# Side-chain changes in a minibinder against the DMP19 C-terminal domain

The starting design was a 69-residue helical minibinder that lay with its first helix across the target, a DNA mimic protein DMP19 C-terminal domain-containing protein from Gammaproteobacteria. All structures and binding outcomes here were computed, and none was measured.

Target sequence: MNSEQAFEKSLLALEEKGFDGIREPERVLATIWSVEAEVNNGGFDQLFYNSAGDVAFYAAKALQSIGAYEMAAISQRALDLFGENGPPKDRDVRVEKLEKISEVNEEYLNQLDYDFTEYPDDIIELLSIYVQSNF

Starting binder sequence: MSRALRRRIIVMLAYHYFVYIREVAGRDEELAERLLERLGEIERIAEEDYEEAFRRLRELGREINRALR

The binder's N-terminal end rested on target Y119 and I124, and binder R8 formed a salt bridge with target E36. Further along helix 1, M12 packed against target W33, E36 and A37, while H16 and Y17 hydrogen-bonded to target E38 and N41, respectively. Near the binder's C-terminus, N65 and R69 reached target Q46, N50 and Y49.

## 1. I9K/L13R

Binder I9 had packed against target N40 and Y119, and L13 against target A37. With I9K/L13R, the binder was predicted to bind far more loosely than the starting design, which remained the current lead. No reliable complex emerged, perhaps because these close-packed sites could not accommodate long, charged side chains.

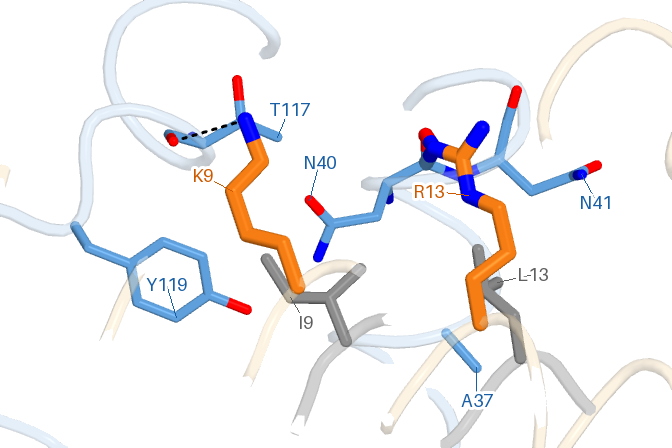
I9K/L13R near target A37, N40 and Y119, with old side chains in gray, new ones in orange and target residues in blue, as in the other close-ups. Only one of the repeated predictions is pictured each time, with dashes for its possible hydrogen bonds; the text goes by what most predictions agree on, which may be fewer bonds.

## 2. Y15W/L57Q

Y15 had rested on target L11 and W33, while L57 in helix 3 grazed target N41. The modelling suggested that Y15W/L57Q disfavored complex formation, and it was dropped. The binder's placement became uncertain. The larger ring may have fitted poorly, or glutamine may have weakened the binder's own packing.

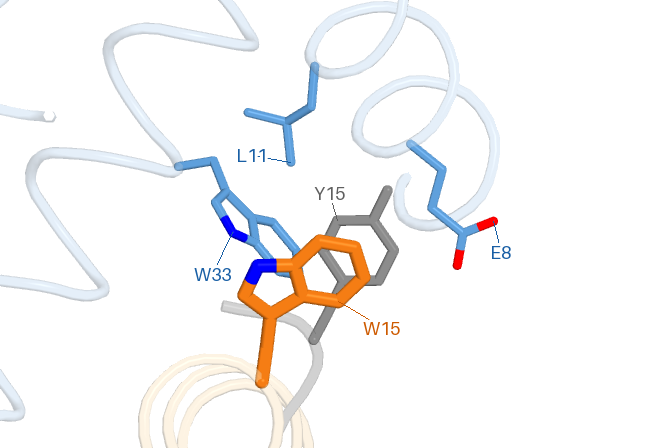
Y15W beside target L11 and W33.

## 3. L5Q/Y17N/F54L

L5 had packed against target Y119 and I124, Y17 had packed against and hydrogen-bonded to target N41, and F54 had brushed target N40. For predicted binding, L5Q/Y17N/F54L was strongly beneficial, and this variant became the current lead.

Q5 kept the leucine's contacts, N17 kept the hydrogen bond, and L54 made no lasting contact. Binder L13 and H16 now packed against target N41, and H16 also against W33, although R8 left target F7. Removing aromatic bulk may have let helix 1 settle closer, but no single change could be credited.

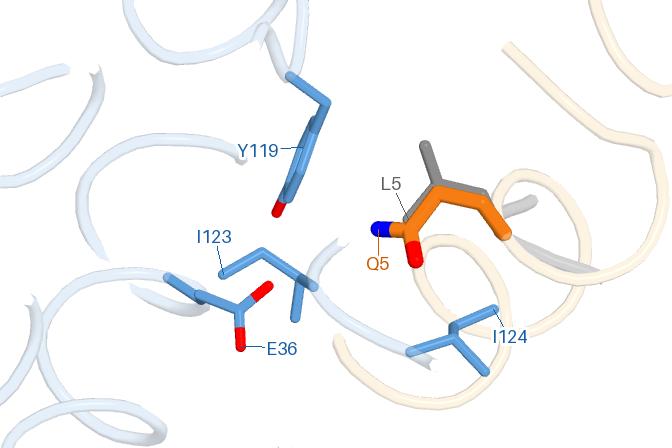
L5Q beside target Y119 and I124.

## 4. Q5N/N17R

Q5 had lain against target Y119 and I124, and N17 had hydrogen-bonded to target N41. After Q5N/N17R, the binder was expected to hold the target far more loosely than the current lead, which stayed. There was no dependable pose. Asparagine may have been too short at position 5, or arginine too large at 17.

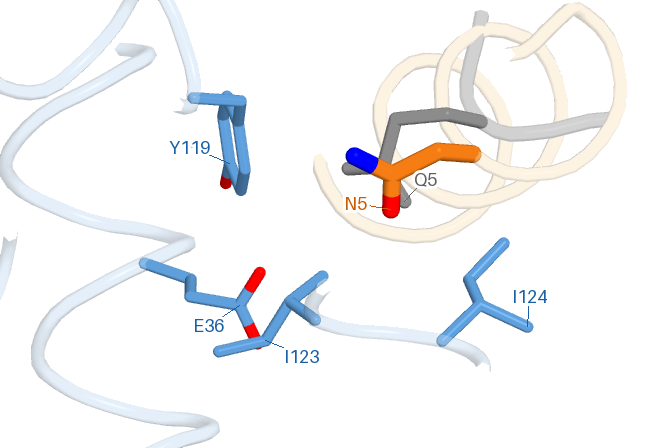
Q5N near target Y119 and I124.

## 5. A4P/Q5K/Y20F

A4 had skimmed target I124, Q5 had contacted target Y119 and I124, and Y20 had hydrogen-bonded to target E38 and packed against N50. Predicted binding was much weaker with A4P/Q5K/Y20F, which was set aside. The binder could not be placed with confidence. Proline might have distorted helix 1, though the added charge and lost hydroxyl were also plausible causes.

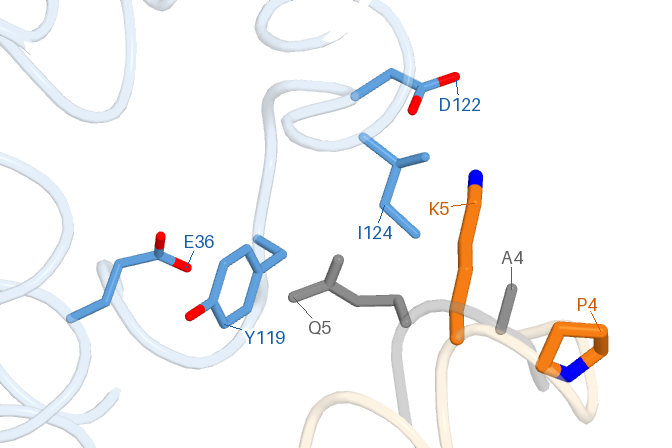
Q5K and A4P near target Y119, D122 and I124, with the variant laid onto the earlier design's pose.

## 6. Q5R/R58Y

Q5 had packed against target Y119 and I124, and R58 had hydrogen-bonded to target N40, including its backbone. Q5R/R58Y was computed to disfavor complex formation strongly and was not kept.

R5 retained only Y119, and Y58 packed against target N41 without the hydrogen bonds. Binder M1 and I9 lost target Y119. New packing on target F7, L11 and E38 apparently did not compensate.

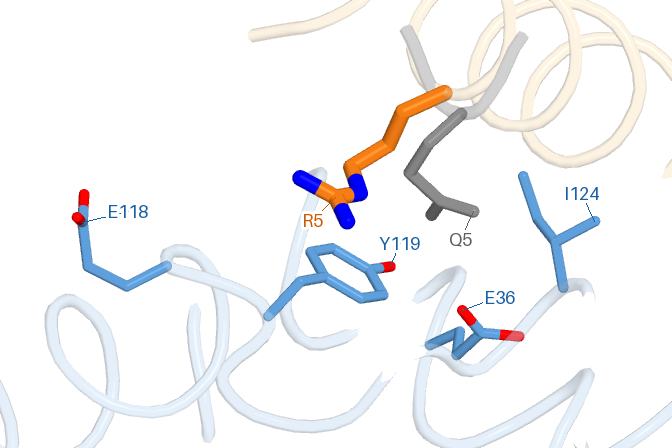
Q5R near target E36, Y119 and I124.

## 7. Q5E/M12A/Y20F

M12 had sat against target W33, E36 and A37, between the Q5 site at target Y119 and I124 and the Y20 site at target E38 and N50. In the predictions, Q5E/M12A/Y20F was highly detrimental, so the lead was unchanged. No convincing complex formed. Alanine probably left a central cavity, and glutamate added negative charge near an acidic surface.

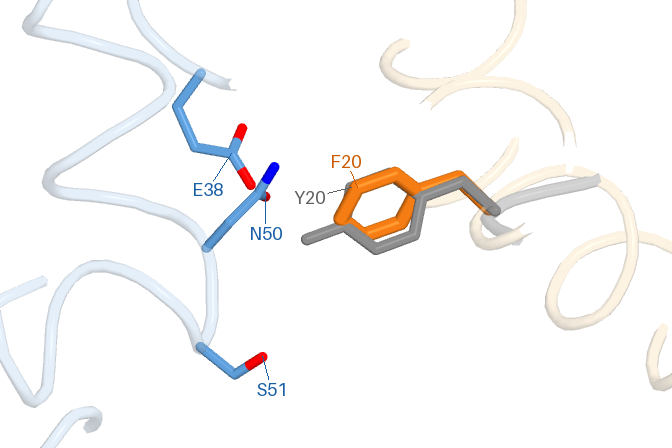
Y20F near target E38, N50 and S51, with the variant laid onto the earlier design's pose.

## 8. I9A/M12R

I9 had covered target N40 and Y119, and M12 target W33, E36 and A37. After I9A/M12R, the modelled hold on the target was far looser, and the variant was discarded. Its pose was unresolved. Both changes plausibly eroded the hydrophobic center of the interface, even though an acidic target residue lay beside position 12.

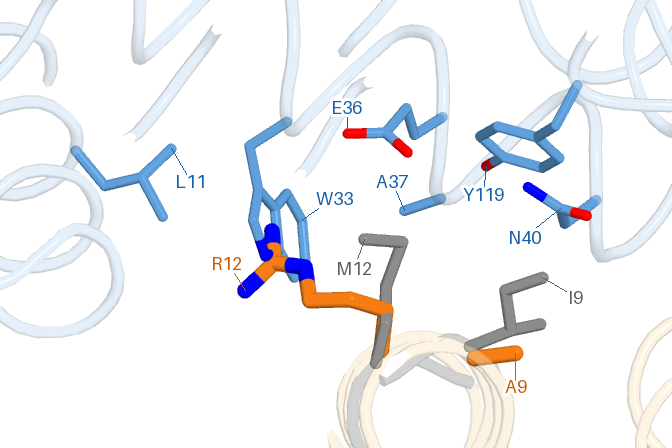
M12R and I9A near target W33, E36, N40 and Y119, with the variant laid onto the earlier design's pose.

## 9. Y20R/G61S

Y20 had hydrogen-bonded to target E38 and packed against N50, while G61 had scarcely reached target N41. With Y20R/G61S, the binder was predicted to bind more tightly, making it the current lead.

R20 only grazed N50, but S61 packed against N41. Binder H16 exchanged packing on N41 for a hydrogen bond, R58 gained packing there, and R69 lost a salt bridge to target D45. A closer fit around N41 may have outweighed the losses.

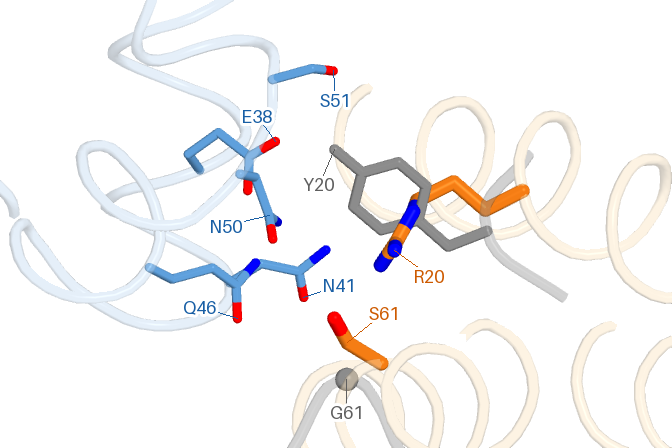
Y20R and G61S near target E38, N41, Q46 and N50.

## 10. R38E/R62S

Neither binder R38 in helix 2 nor R62 in helix 3 had made sustained contact with the target. R38E/R62S was predicted to favor complex formation and was carried into the current lead. The new residues also stayed clear of the target, so contacts did not explain the gain.

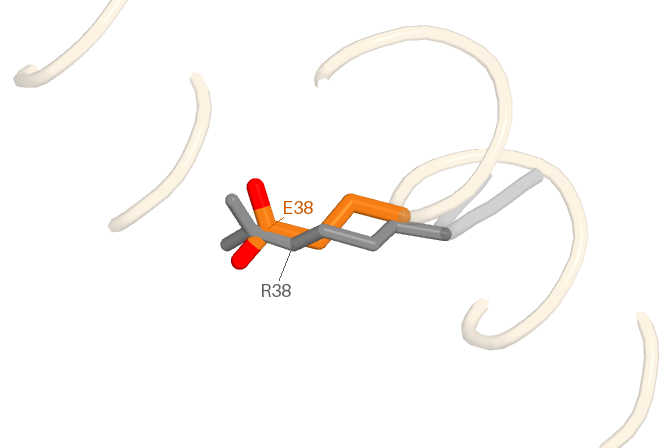
The binder's R38E change, with no target residue close enough to be drawn.

## 11. M1H/R8L

M1 had rested on target Y119, and R8 had paired with target E36 while packing against I124. For computed binding, M1H/R8L was severely detrimental and was not adopted. No trustworthy pose was found. Leucine's inability to form the salt bridge was a likely cause, though M1H could have contributed.

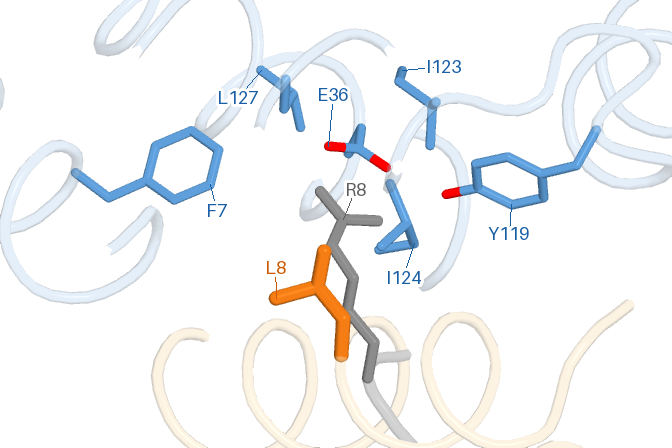
R8L near target F7, E36 and I124.

## 12. I9V/R20S/R58E

I9 had packed against target N40 and Y119, and R20 had brushed target Q46 and N50. R58 had hydrogen-bonded to the target's N40 backbone and packed against N41. After I9V/R20S/R58E, the predicted grip was much looser than that of the current lead, which was retained.

V9 preserved the isoleucine's contacts, but S20 lost touch and E58, unable to donate the hydrogen bond, merely grazed N41. Binder H16 and N17 also lost their hydrogen bonds to N41, suggesting that this polar network had come apart.

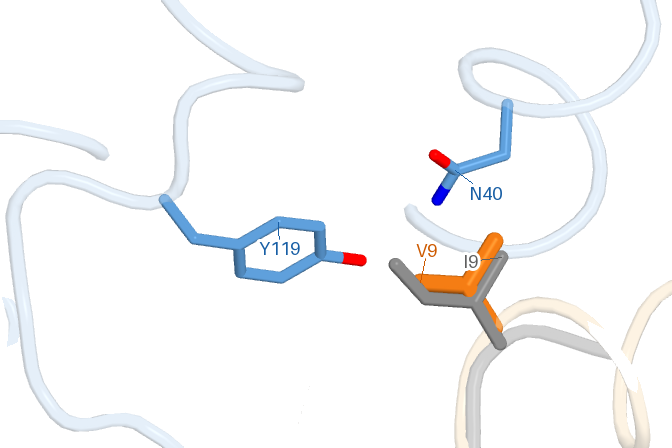
I9V beside target N40 and Y119.

## 13. L13V/R20L

L13 had spanned target A37, N40 and N41, while R20 had lightly touched target Q46 and N50. With L13V/R20L, binding was expected to be far weaker, and the lead stayed.

V13 reached only N40, and L20 had no stable contact. Binder H16 lost target W33 and its hydrogen bond to N41, while S61 switched its hydrogen bond from target Q46 to N41. Valine was perhaps too short to fill the site.

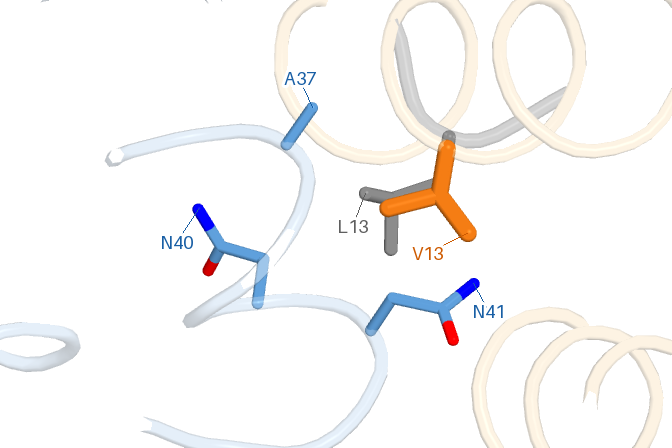
L13V beside target A37, N40 and N41.

## 14. A4R/R8E

A4 had grazed target I124, and R8 had packed against it while forming the salt bridge with target E36. A4R/R8E strongly disfavored the modelled complex and was dropped.

Both new residues packed against I124, but the salt bridge was gone, and binder H16 lost its hydrogen bonds to target E38 and N41. As with R8L, the result was consistent with a need for positive charge opposite E36.

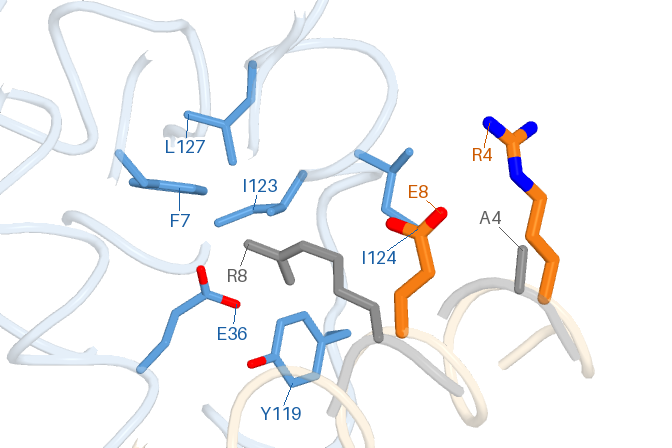
R8E and A4R near target E36, Y119 and I124.

## 15. H16Q/R58K

H16 had packed against target W33 and A37 and hydrogen-bonded to target E38 and N41. R58 had bonded to the target's N40 backbone and packed against N41. H16Q/R58K was predicted to be very detrimental to binding and was not kept.

Q16 retained the hydrogen bonds without the packing, and K58 retained the packing without the hydrogen bond. Binder N17 lost its bond to N41, and S61 shifted its own from target Q46 to N41. The flat imidazole and guanidinium groups may have combined roles that their replacements could not.

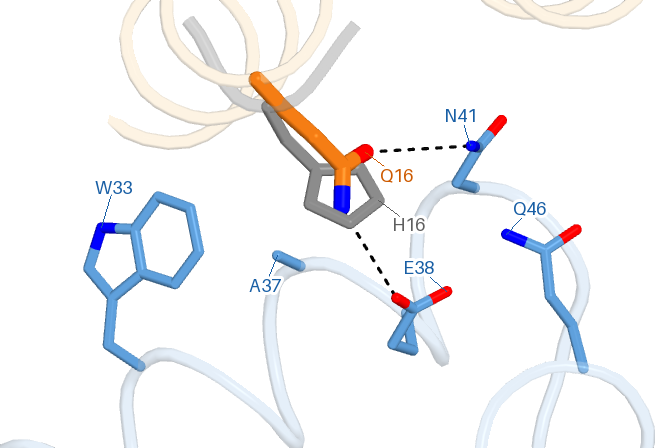
H16Q among target W33, A37, E38 and N41.

## 16. Q5D/L57I

Q5 had packed against target Y119 and I124, and L57 had just reached target N41. After Q5D/L57I, the binder was computed to hold on far more loosely, leaving the lead unchanged.

D5 kept I124 but lost Y119 and sat near target D122, where like charges probably repelled. I57 still only grazed N41, and binder H16 lost its hydrogen bond to that residue.

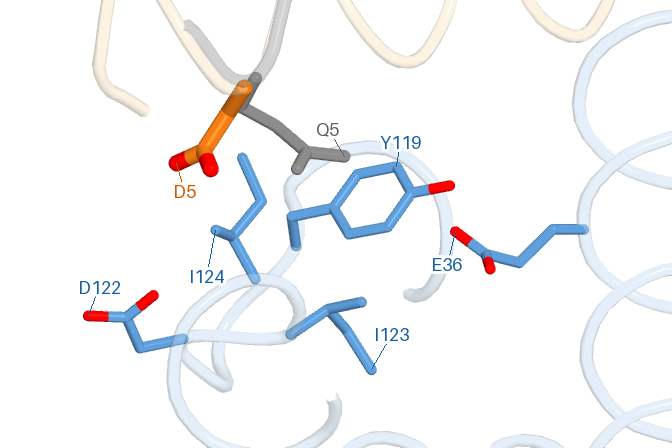
Q5D near target Y119, D122 and I124.

## The final design and what the target favors

The best design was variant 10, which carried L5Q/Y17N/Y20R/R38E/F54L/G61S/R62S. Its interface was modelled with confidence, and its predicted binding was far better than that of the starting design.

Final binder sequence: MSRAQRRRIIVMLAYHNFVRIREVAGRDEELAERLLEELGEIERIAEEDYEEALRRLRELSSEINRALR

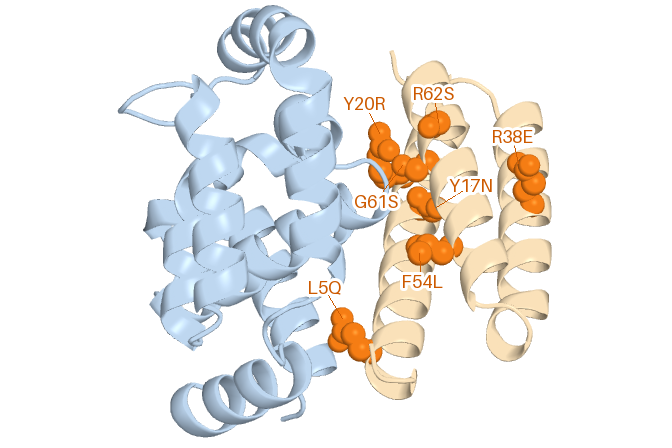
The final complex, with the target in pale blue, the binder in pale orange and side chains that differ from the start as orange spheres.

Because changes were always made in groups, preferences at single positions remained inferences. The predictions favored a hydrophobic center on helix 1, with I9, M12 and L13 covering the target from Y119 through N40 and A37 to W33. Beside it, they favored arginine at binder position 8 opposite target E36, and neutral glutamine at 5 against target Y119 and I124.

Around target N40 and N41, the predictions favored side chains that packed closely or hydrogen-bonded: histidine at 16, which also bound target E38, compact asparagine at 17, arginine at 58 and serine at 61. They argued against charged or smaller residues in the hydrophobic center, charged or shorter residues at 5, and replacement of R8, H16 or R58, even by chemically similar residues in the case of the last two.